Side-chain replacements in a nanobody against a bacterial phosphatase-domain protein

Our target is a protein from Hyphomicrobiales that contains a tyrosine-specific protein phosphatase domain. The site we are looking at takes in a strand, the helices beside it and a short loop.

Here is the target sequence: MTTAPITPISRIEVPGAGTIGMMPCPGRSASILAEVSKLEELGVDVVVSLMQDQEFPDLSGFSEVLRSSEIEWIRLPIVPNSIPDAASDWNLVRSVLINRITNGKFVAIHCWGGLGRTGMIAADLLTAFSHEPSDAITLVRQVRPGTIESEAQERWISRTHSPR

And here is the starting nanobody: DVQLVESGGGLVQPGGSLRLSCAASGRTSQVKTMGWFRQAPGKEREFIGAIGVLDGLTYYALSEKGRFTISRDNSKNTLYLQMNSLRPEDTAVYYCAADRVIIIANRGGFDYWGQGTLVTVSS

Predicted structure:
């Protein structure tokens, strides 16, 4: 209000567990330090960055701020407007994120705009928490309009994950 | 800042086993990930696997799953690589690495590296 603008973050509370957040890249509205400090104040425990190295205006500065914070920083680079590269990389990251959410943690996910790639990953995580893929997509779009920007991303969410 | 010292390398016969250790010292409170890499003569350095310091979850390169086990001593600061059923193609310098973030998709981005320990598998 009277300070630097906060990163807009759309939240989905997972019943009996933690929170999934969706946001644009920190540092677009204010300095990276200010925006990461605000994430700490909001109680964000984990930041997941989905951008490739070259997409960051200042990756070194971004990296130093995150590495110096109390926030766990996880990277899963995804080509803009695309889906995750190899199922094995996402399967590993997914396991970590499910563990954090199950333990009540606040996981904030971003790409550049916080819409396409971000919405896709948030929806896929919801399928681990008793959401059918179509329901997960619907919820993510209700919470953050414009998320999951392509049919390829929708198909990816529905591809192989049938939670048991 | 963070220092990593590998030990336990040496000569071993094919089919044998070896356990490597990596002692971490310095400002270790910020370390979030520790991992193992290897580099065979004339080849690029390759990722073996890593462990998250906070959660204890392990991540392995697909090619190494099943013969190698990564663990960490909870009392502190020592990473292990248990290598079983060793083959001549496992001959390499083995490196311990550590980082302040969780690194899963970019294996080359670790901030801290040990000097390496040589493992030779030879009949």
């Amino acid at each position: 209000m009277t300070t630097a603008p906060i990163t807009p973050i759309s939240r989905i509370e997972v019943p009996g567990a933690g929170t999934i957040g969706m946001m644009p890249c920190p540092g677009r509205s204010a300095s990276i330090l200010a925006e990461v400090s605000k994430l700490e104040e909001l109680g964000v425990d984990v930041v997941v960055s989905l951008m490739q190295d070259q997409e960051f205006p200042d990756l070194s500065g971004f990296s130093e701020v995150l590495r110096s914070s109390e926030i766990e920083w996880i990277r899963l680079p995804i080509v803009p407007n695309s889906i995750p590269d190899a199922a094995s990389d996402w399967n590993l990251v997914r396991s970590v994120l499910i563990n954090r959410i199950t333990n009540g943690k606040f996981v904030a996910i971003h790409c550049w705009g916080g819409l396409g790639r971000t919405g896709m990953i948030a929806a896929d995580l919801l399928t681990a928490f008793s959401h059918e893929p179509s329901d997960a997509i619907t919820l993510v779009r209700q919470v953050r309009p414009g998320t999951i920007e392509s049919e390829a991303q929708e198909r990816w969410i529905s591809r192989t994950h049938s939670p048991r | 800042d963070v220092q990593l010292v590998e030990s336990g390398g040496g000569l071993v016969q094919p089919g044998g086993s070896l356990r490597l250790s990596c002692a971490a010292s310095g400002r270790t409170s910020q370390v979030k990930t520790m991992g193992w890499f290897r580099q065979a003569p004339g080849k690029e350095r390759e990722f073996i696997g890593a462990i998250g310091v906070l959660d204890g979850l392990t991540y392995y390169a697909l090619s190494e799953k099943g013969r190698f086990t990564i663990s960490r001593d909870n009392s502190k600061n020592t990473l292990y690589l248990q290598m079983n059923s060793l083959r001549p193609e496992d001959t390499a310098v083995y490196y311990c690495a550590a980082d302040r973030v969780i690194i899963i998709a970019n294996r080359g981005g670790f901030d801290y590296w040990g000097q390496g320990t040589l493992v030779t598998v030879s009949s």

Every structure and binding outcome that follows is a computational estimate, and none has been measured. Residues are numbered sequentially along each chain, with no antibody scheme. We compare each variant with the parent, meaning the best design so far.

1. Let's talk about L57I/D111Y. It is predicted to hurt binding. The binder gains a β-branched side chain in CDR2 and trades an acid for an aromatic ring in CDR3. Neither the start nor this variant can be placed reliably on the target, so contacts cannot explain the loss. We keep the start.

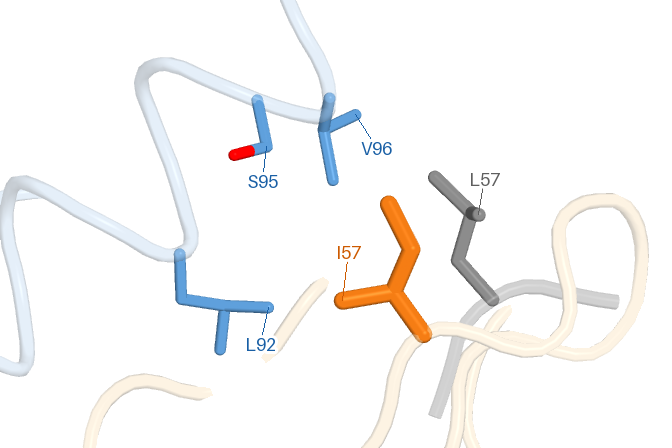
L57I near target Leu92, Ser95 and Val96, with the old side chain gray, the new one orange and target residues blue. In every panel, a dashed line is a polar contact in that particular model; the text counts only contacts that most of the models share.

2. Next is Q30K, and the computed verdict is a roughly equivalent binder. The replacement adds a positive charge to CDR1, but the binding geometry is uncertain with either residue, so we cannot assign it a partner. The parent stays.

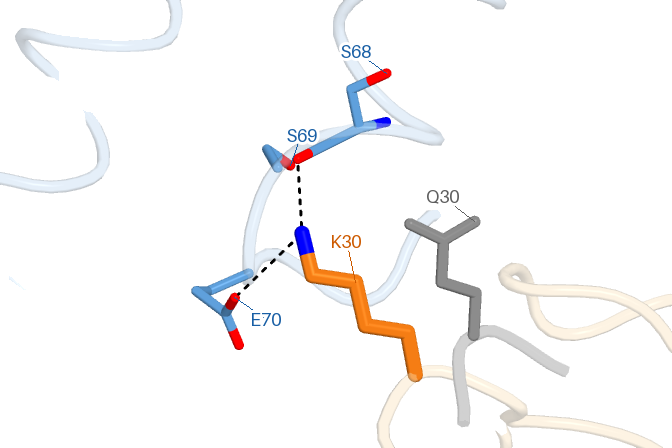
Q30K beside target Ser68, Ser69 and Glu70.

3. In this binder, D99S boosts predicted binding. The nanobody now settles into a credible position, with Ser99 of CDR3 just grazing target Arg67. So light a touch hardly explains the gain, which may instead reflect how the loop arranges itself. We carry Ser99 forward.

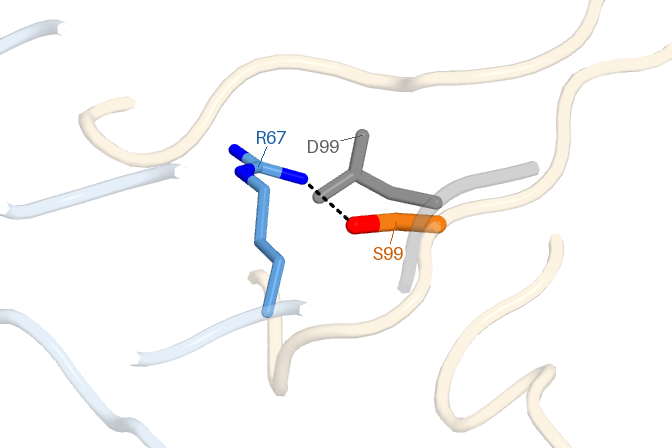
D99S beside target Arg67.

4. We turn to I103D, and expected affinity falls sharply. The parent's Ile103, in CDR3, has no consistent partner on the target, yet with aspartate there the complex becomes ill defined. No lost contact at this position accounts for that, and we keep the parent.

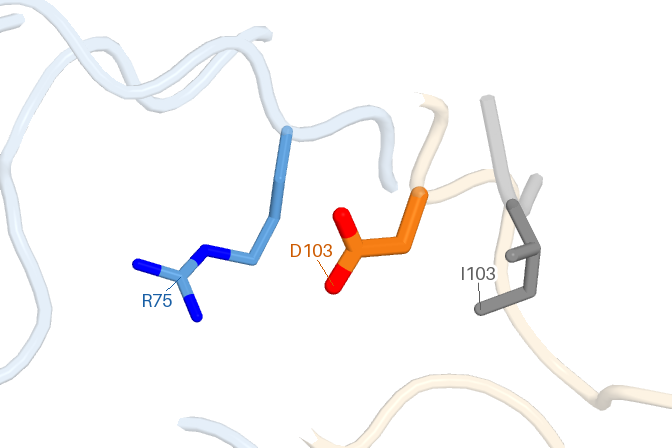
I103D beside target Arg75.

5. Following K32R/I103D, the target is predicted to be bound far more weakly than by the parent. Lys32 of CDR1 rests against target Glu72 in the parent, while the variant has no dependable placement. Since I103D does comparable harm alone, we cannot read the arginine's effect from this pair.

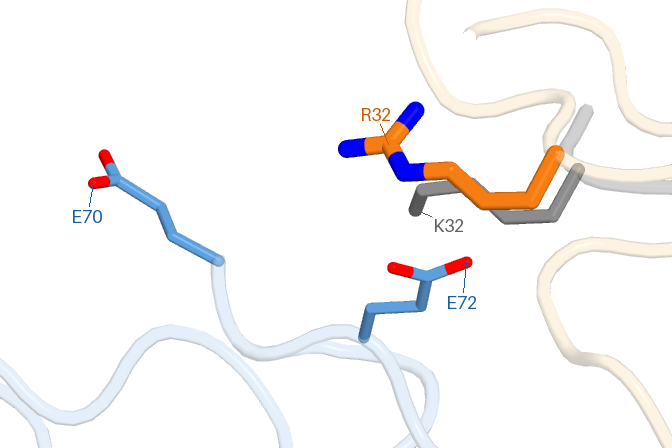
K32R near target Glu70 and Glu72.

6. The binder bearing K32R alone is expected to stick far less well than the parent. Arginine keeps the positive charge that suits target Glu72, but the model no longer settles on an arrangement. Perhaps its broad guanidinium group fits poorly where lysine's slimmer tip sits.

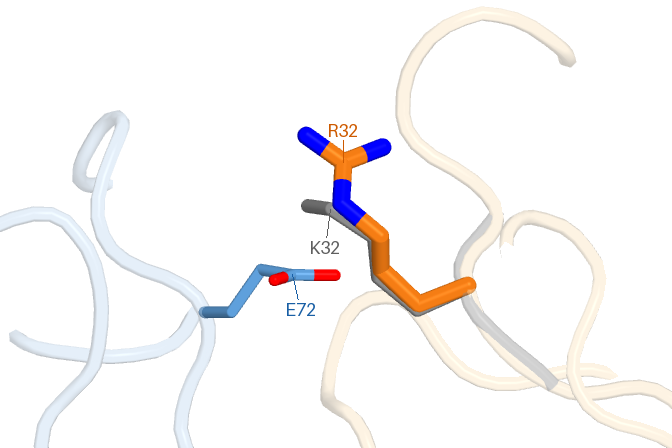
K32R laid onto the parent's pose, beside target Glu72.

7. Now consider V101Y, which badly hurts modelled binding. Val101 of CDR3 nestles against target Arg67 and Trp73, and with tyrosine the docking becomes uncertain. A likely reading is that this spot takes a compact hydrophobic group and lacks room for a phenol ring.

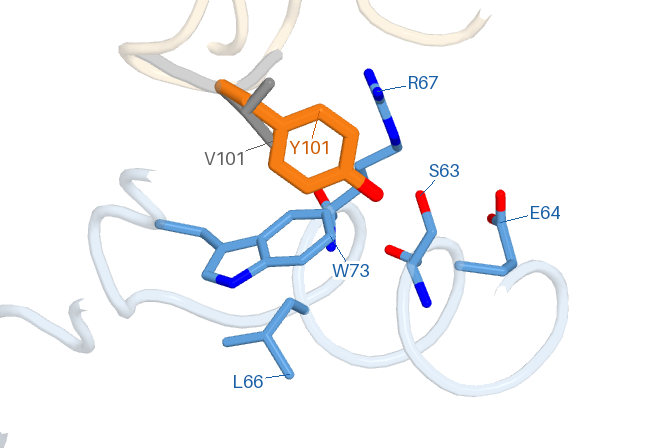
V101Y laid onto the parent's pose, among target Ser63, Glu64, Leu66, Arg67 and Trp73.

8. For I104L/G108T, the predicted verdict is a severely impaired binder. In the parent's CDR3, Ile104 lies against target Leu92 and Val93, and Gly108 brushes target Arg67. The variant has no trustworthy fit. Leucine reshapes a hydrophobic contact and threonine restricts a flexible backbone, so either could be responsible.

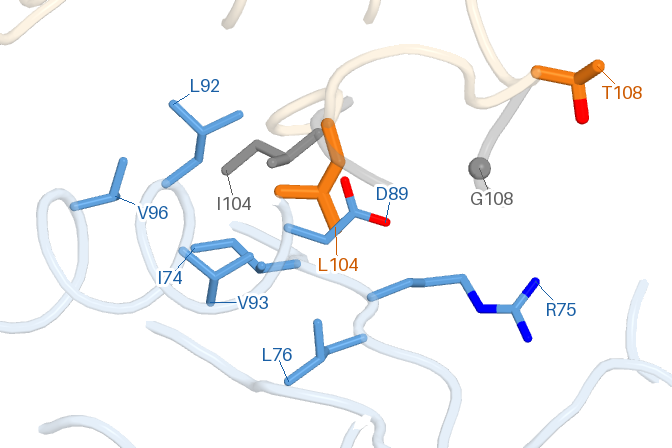
I104L/G108T with target residues including Ile74, Arg75, Leu92 and Val93.

9. I104D greatly reduces computed binding. Where the binder's isoleucine meets target Leu92 and Val93, we now offer a carboxylate, and no clear complex emerges. Burying a charge against those nonpolar side chains is probably costly, so Ile104 stays.

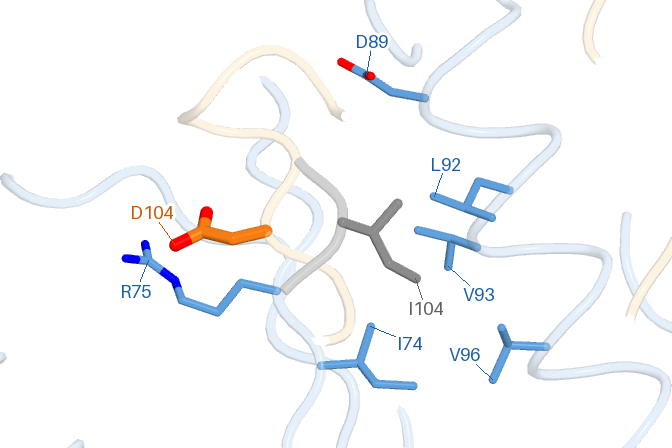
I104D with target residues including Asp89, Leu92, Val93 and Val96.

10. With V31T/K32R, predicted affinity worsens. In CDR1, Val31 makes no lasting target contact, while Lys32 leans on target Glu72. The loss is milder than with K32R alone, so threonine may compensate somewhat, but the variant's position is too doubtful to tell us how.

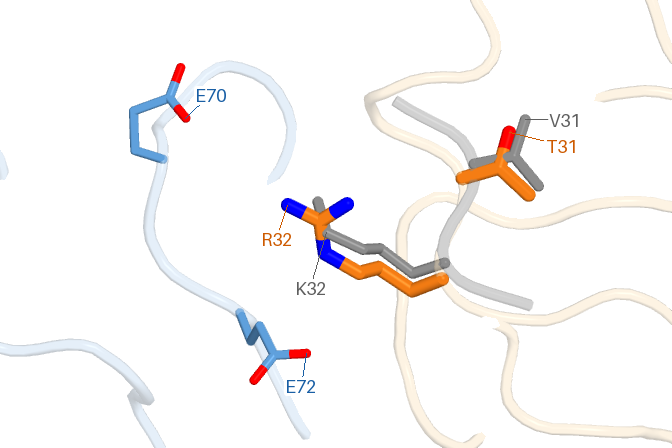
V31T/K32R near target Glu70 and Glu72.

11. After D55Q/G109W, we expect the target to be bound much less well than by the parent. Asp55 of CDR2 forms a salt bridge with target Arg100, and the backbone of Gly109 in CDR3 hydrogen-bonds to target Arg67. Glutamine removes the charge, and tryptophan may crowd the loop. With no reliable structure for the variant, we cannot divide the blame.

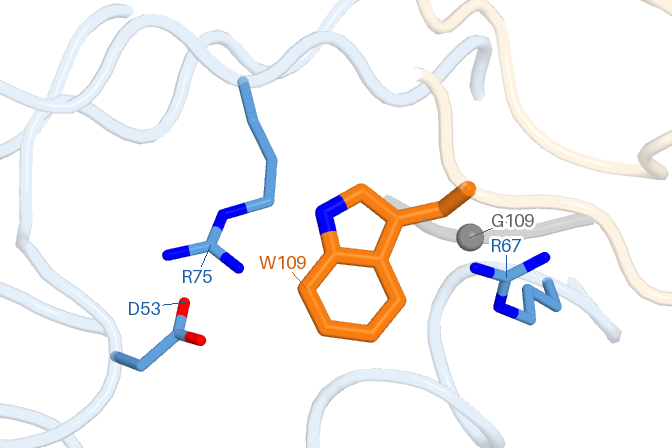
G109W laid onto the parent's pose, near target Asp53, Arg67 and Arg75.

12. The binder bearing I102M/D111M is modelled as holding on far more weakly than the parent. In CDR3, Ile102 pairs backbone to backbone with target Trp73 and touches target Ile74, while Asp111 forms a salt bridge with target Arg67. The methionines give up both a strand-favoring β-branch and a charge. Either loss might explain why the variant finds no definite position.

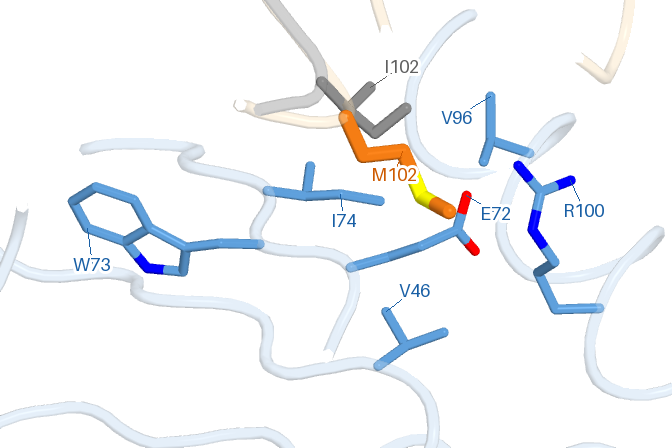
I102M laid onto the parent's pose, with target residues including Glu72, Trp73 and Ile74.

13. Let's take L57D/S99R, which is predicted to damage binding heavily. Leu57 of CDR2 covers target Ser95 and Val96, and Ser99 of CDR3 sits at the edge of target Arg67. The variant's geometry is unresolved, but an acid beside valine and an arginine beside another arginine are both plausible liabilities.

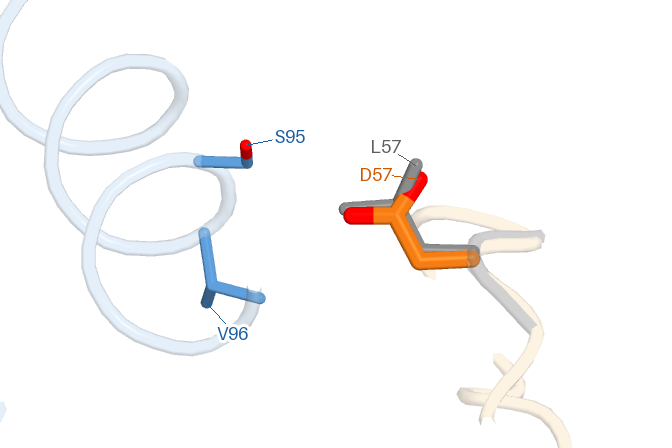
L57D laid onto the parent's pose, beside target Ser95 and Val96.

14. For R107G/G109P, the computed verdict is a much poorer binder. In CDR3, glycine removes the Arg107 side chain that lies along target Arg75 and Pro77. Proline constrains the backbone where Gly109 hydrogen-bonds to target Arg67. Either could unsettle the loop, and the variant cannot be docked with confidence.

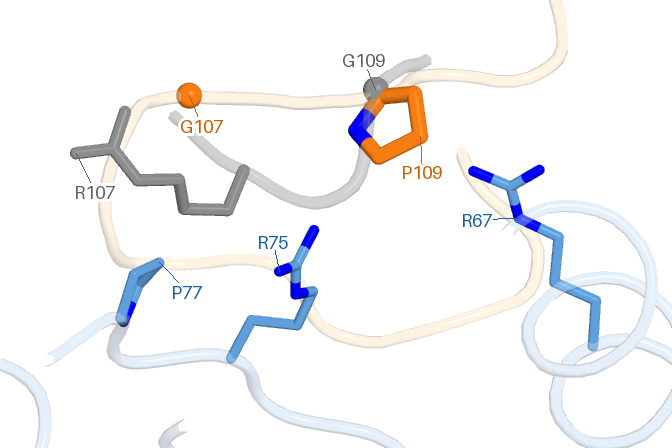
R107G/G109P near target Arg67, Arg75 and Pro77.

15. In this binder, G52I/I103D strongly boosts predicted binding. Neither position has a steady target contact in the parent. Now Ile52 of CDR2 reaches target Leu92, and Asp103 of CDR3 meets target Arg75. Elsewhere, binder Asp55 gains contact with target Val96, and binder Ile102 adds a backbone hydrogen bond with target Arg75. Recall that I103D alone does great harm to this same parent. Ile52 may anchor an arrangement in which the acid becomes useful, though we have not seen G52I alone. We carry both forward.

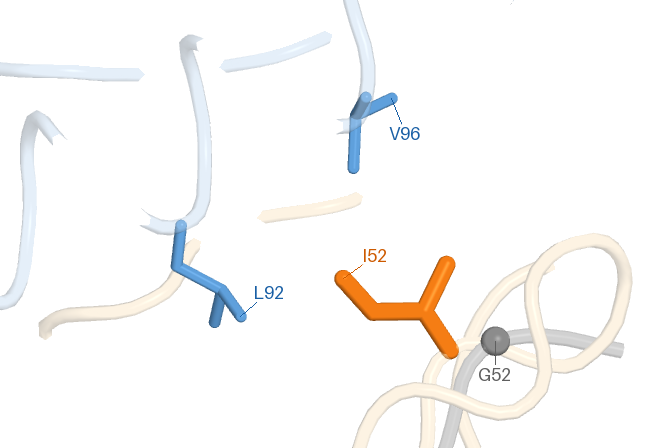
G52I beside target Leu92 and Val96.

16. We turn to Q30K/S99D, and expected affinity improves. Gln30 of CDR1 has no stable partner, whereas Lys30 hydrogen-bonds to the backbone of target Ser68 and Ser69 and forms a salt bridge with target Glu70. Restoring Asp99 in CDR3 turns a glancing touch on target Arg67 into a salt bridge, and binder Asp111 now also rests against that arginine. Earlier, Q30K makes little difference and serine beats aspartate, so the benefit probably depends on the surrounding interface. We keep both replacements, without knowing each one's share.

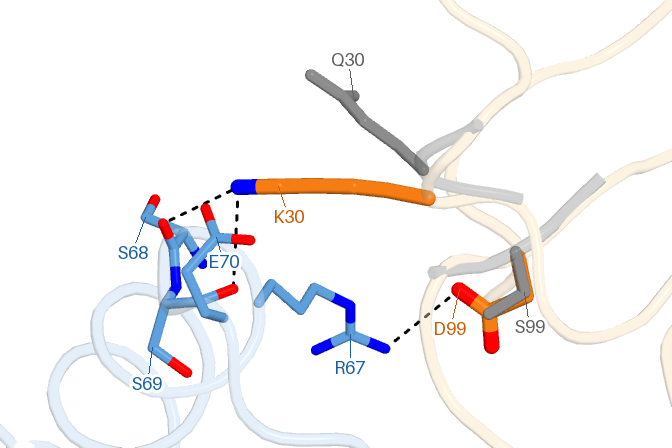
Q30K/S99D with target Arg67, Ser68, Ser69 and Glu70.

That variant is the best overall. It differs from the start by Q30K/G52I/I103D and is predicted to bind far better, through a confidently modelled interface.

Here is its sequence: DVQLVESGGGLVQPGGSLRLSCAASGRTSKVKTMGWFRQAPGKEREFIGAIIVLDGLTYYALSEKGRFTISRDNSKNTLYLQMNSLRPEDTAVYYCAADRVIDIANRGGFDYWGQGTLVTVSS

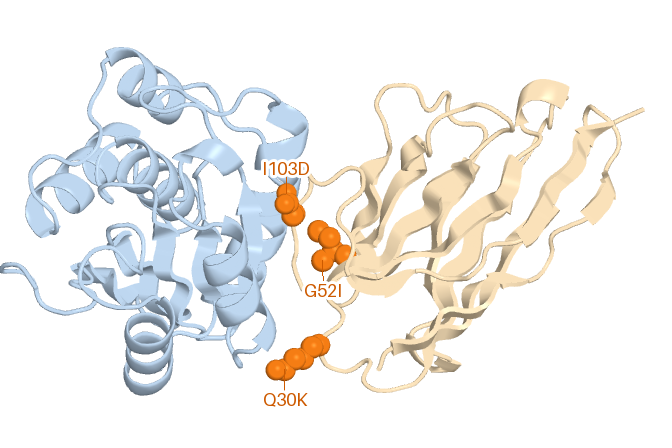
The whole final complex, with the target pale blue, the binder pale orange and side chains that differ from the start as orange spheres.

So what does this target want? The predictions favor a CDR3 that pairs with the target's strand, with binder Ile102 bonding to the backbone of Trp73 and Arg75 and a compact Val101 alongside. They favor hydrophobic cover for target Leu92, supplied by binder Ile52, Leu57, Tyr59 and Ile104. Around that core they favor complementary charges: binder Asp99 and Asp111 for target Arg67, binder Asp103 for target Arg75, binder Asp55 for target Arg100, and binder Lys30 for target Glu70.

On the binder, they disfavor tyrosine at 101, an acid at 104 and arginine at 32. Less certainly, since the evidence comes from paired replacements, they favor keeping glycine at 108 and 109. And they favor the charges at 30, 99 and 103 only in context, because those accompany gains only in designs that also carry Ile52.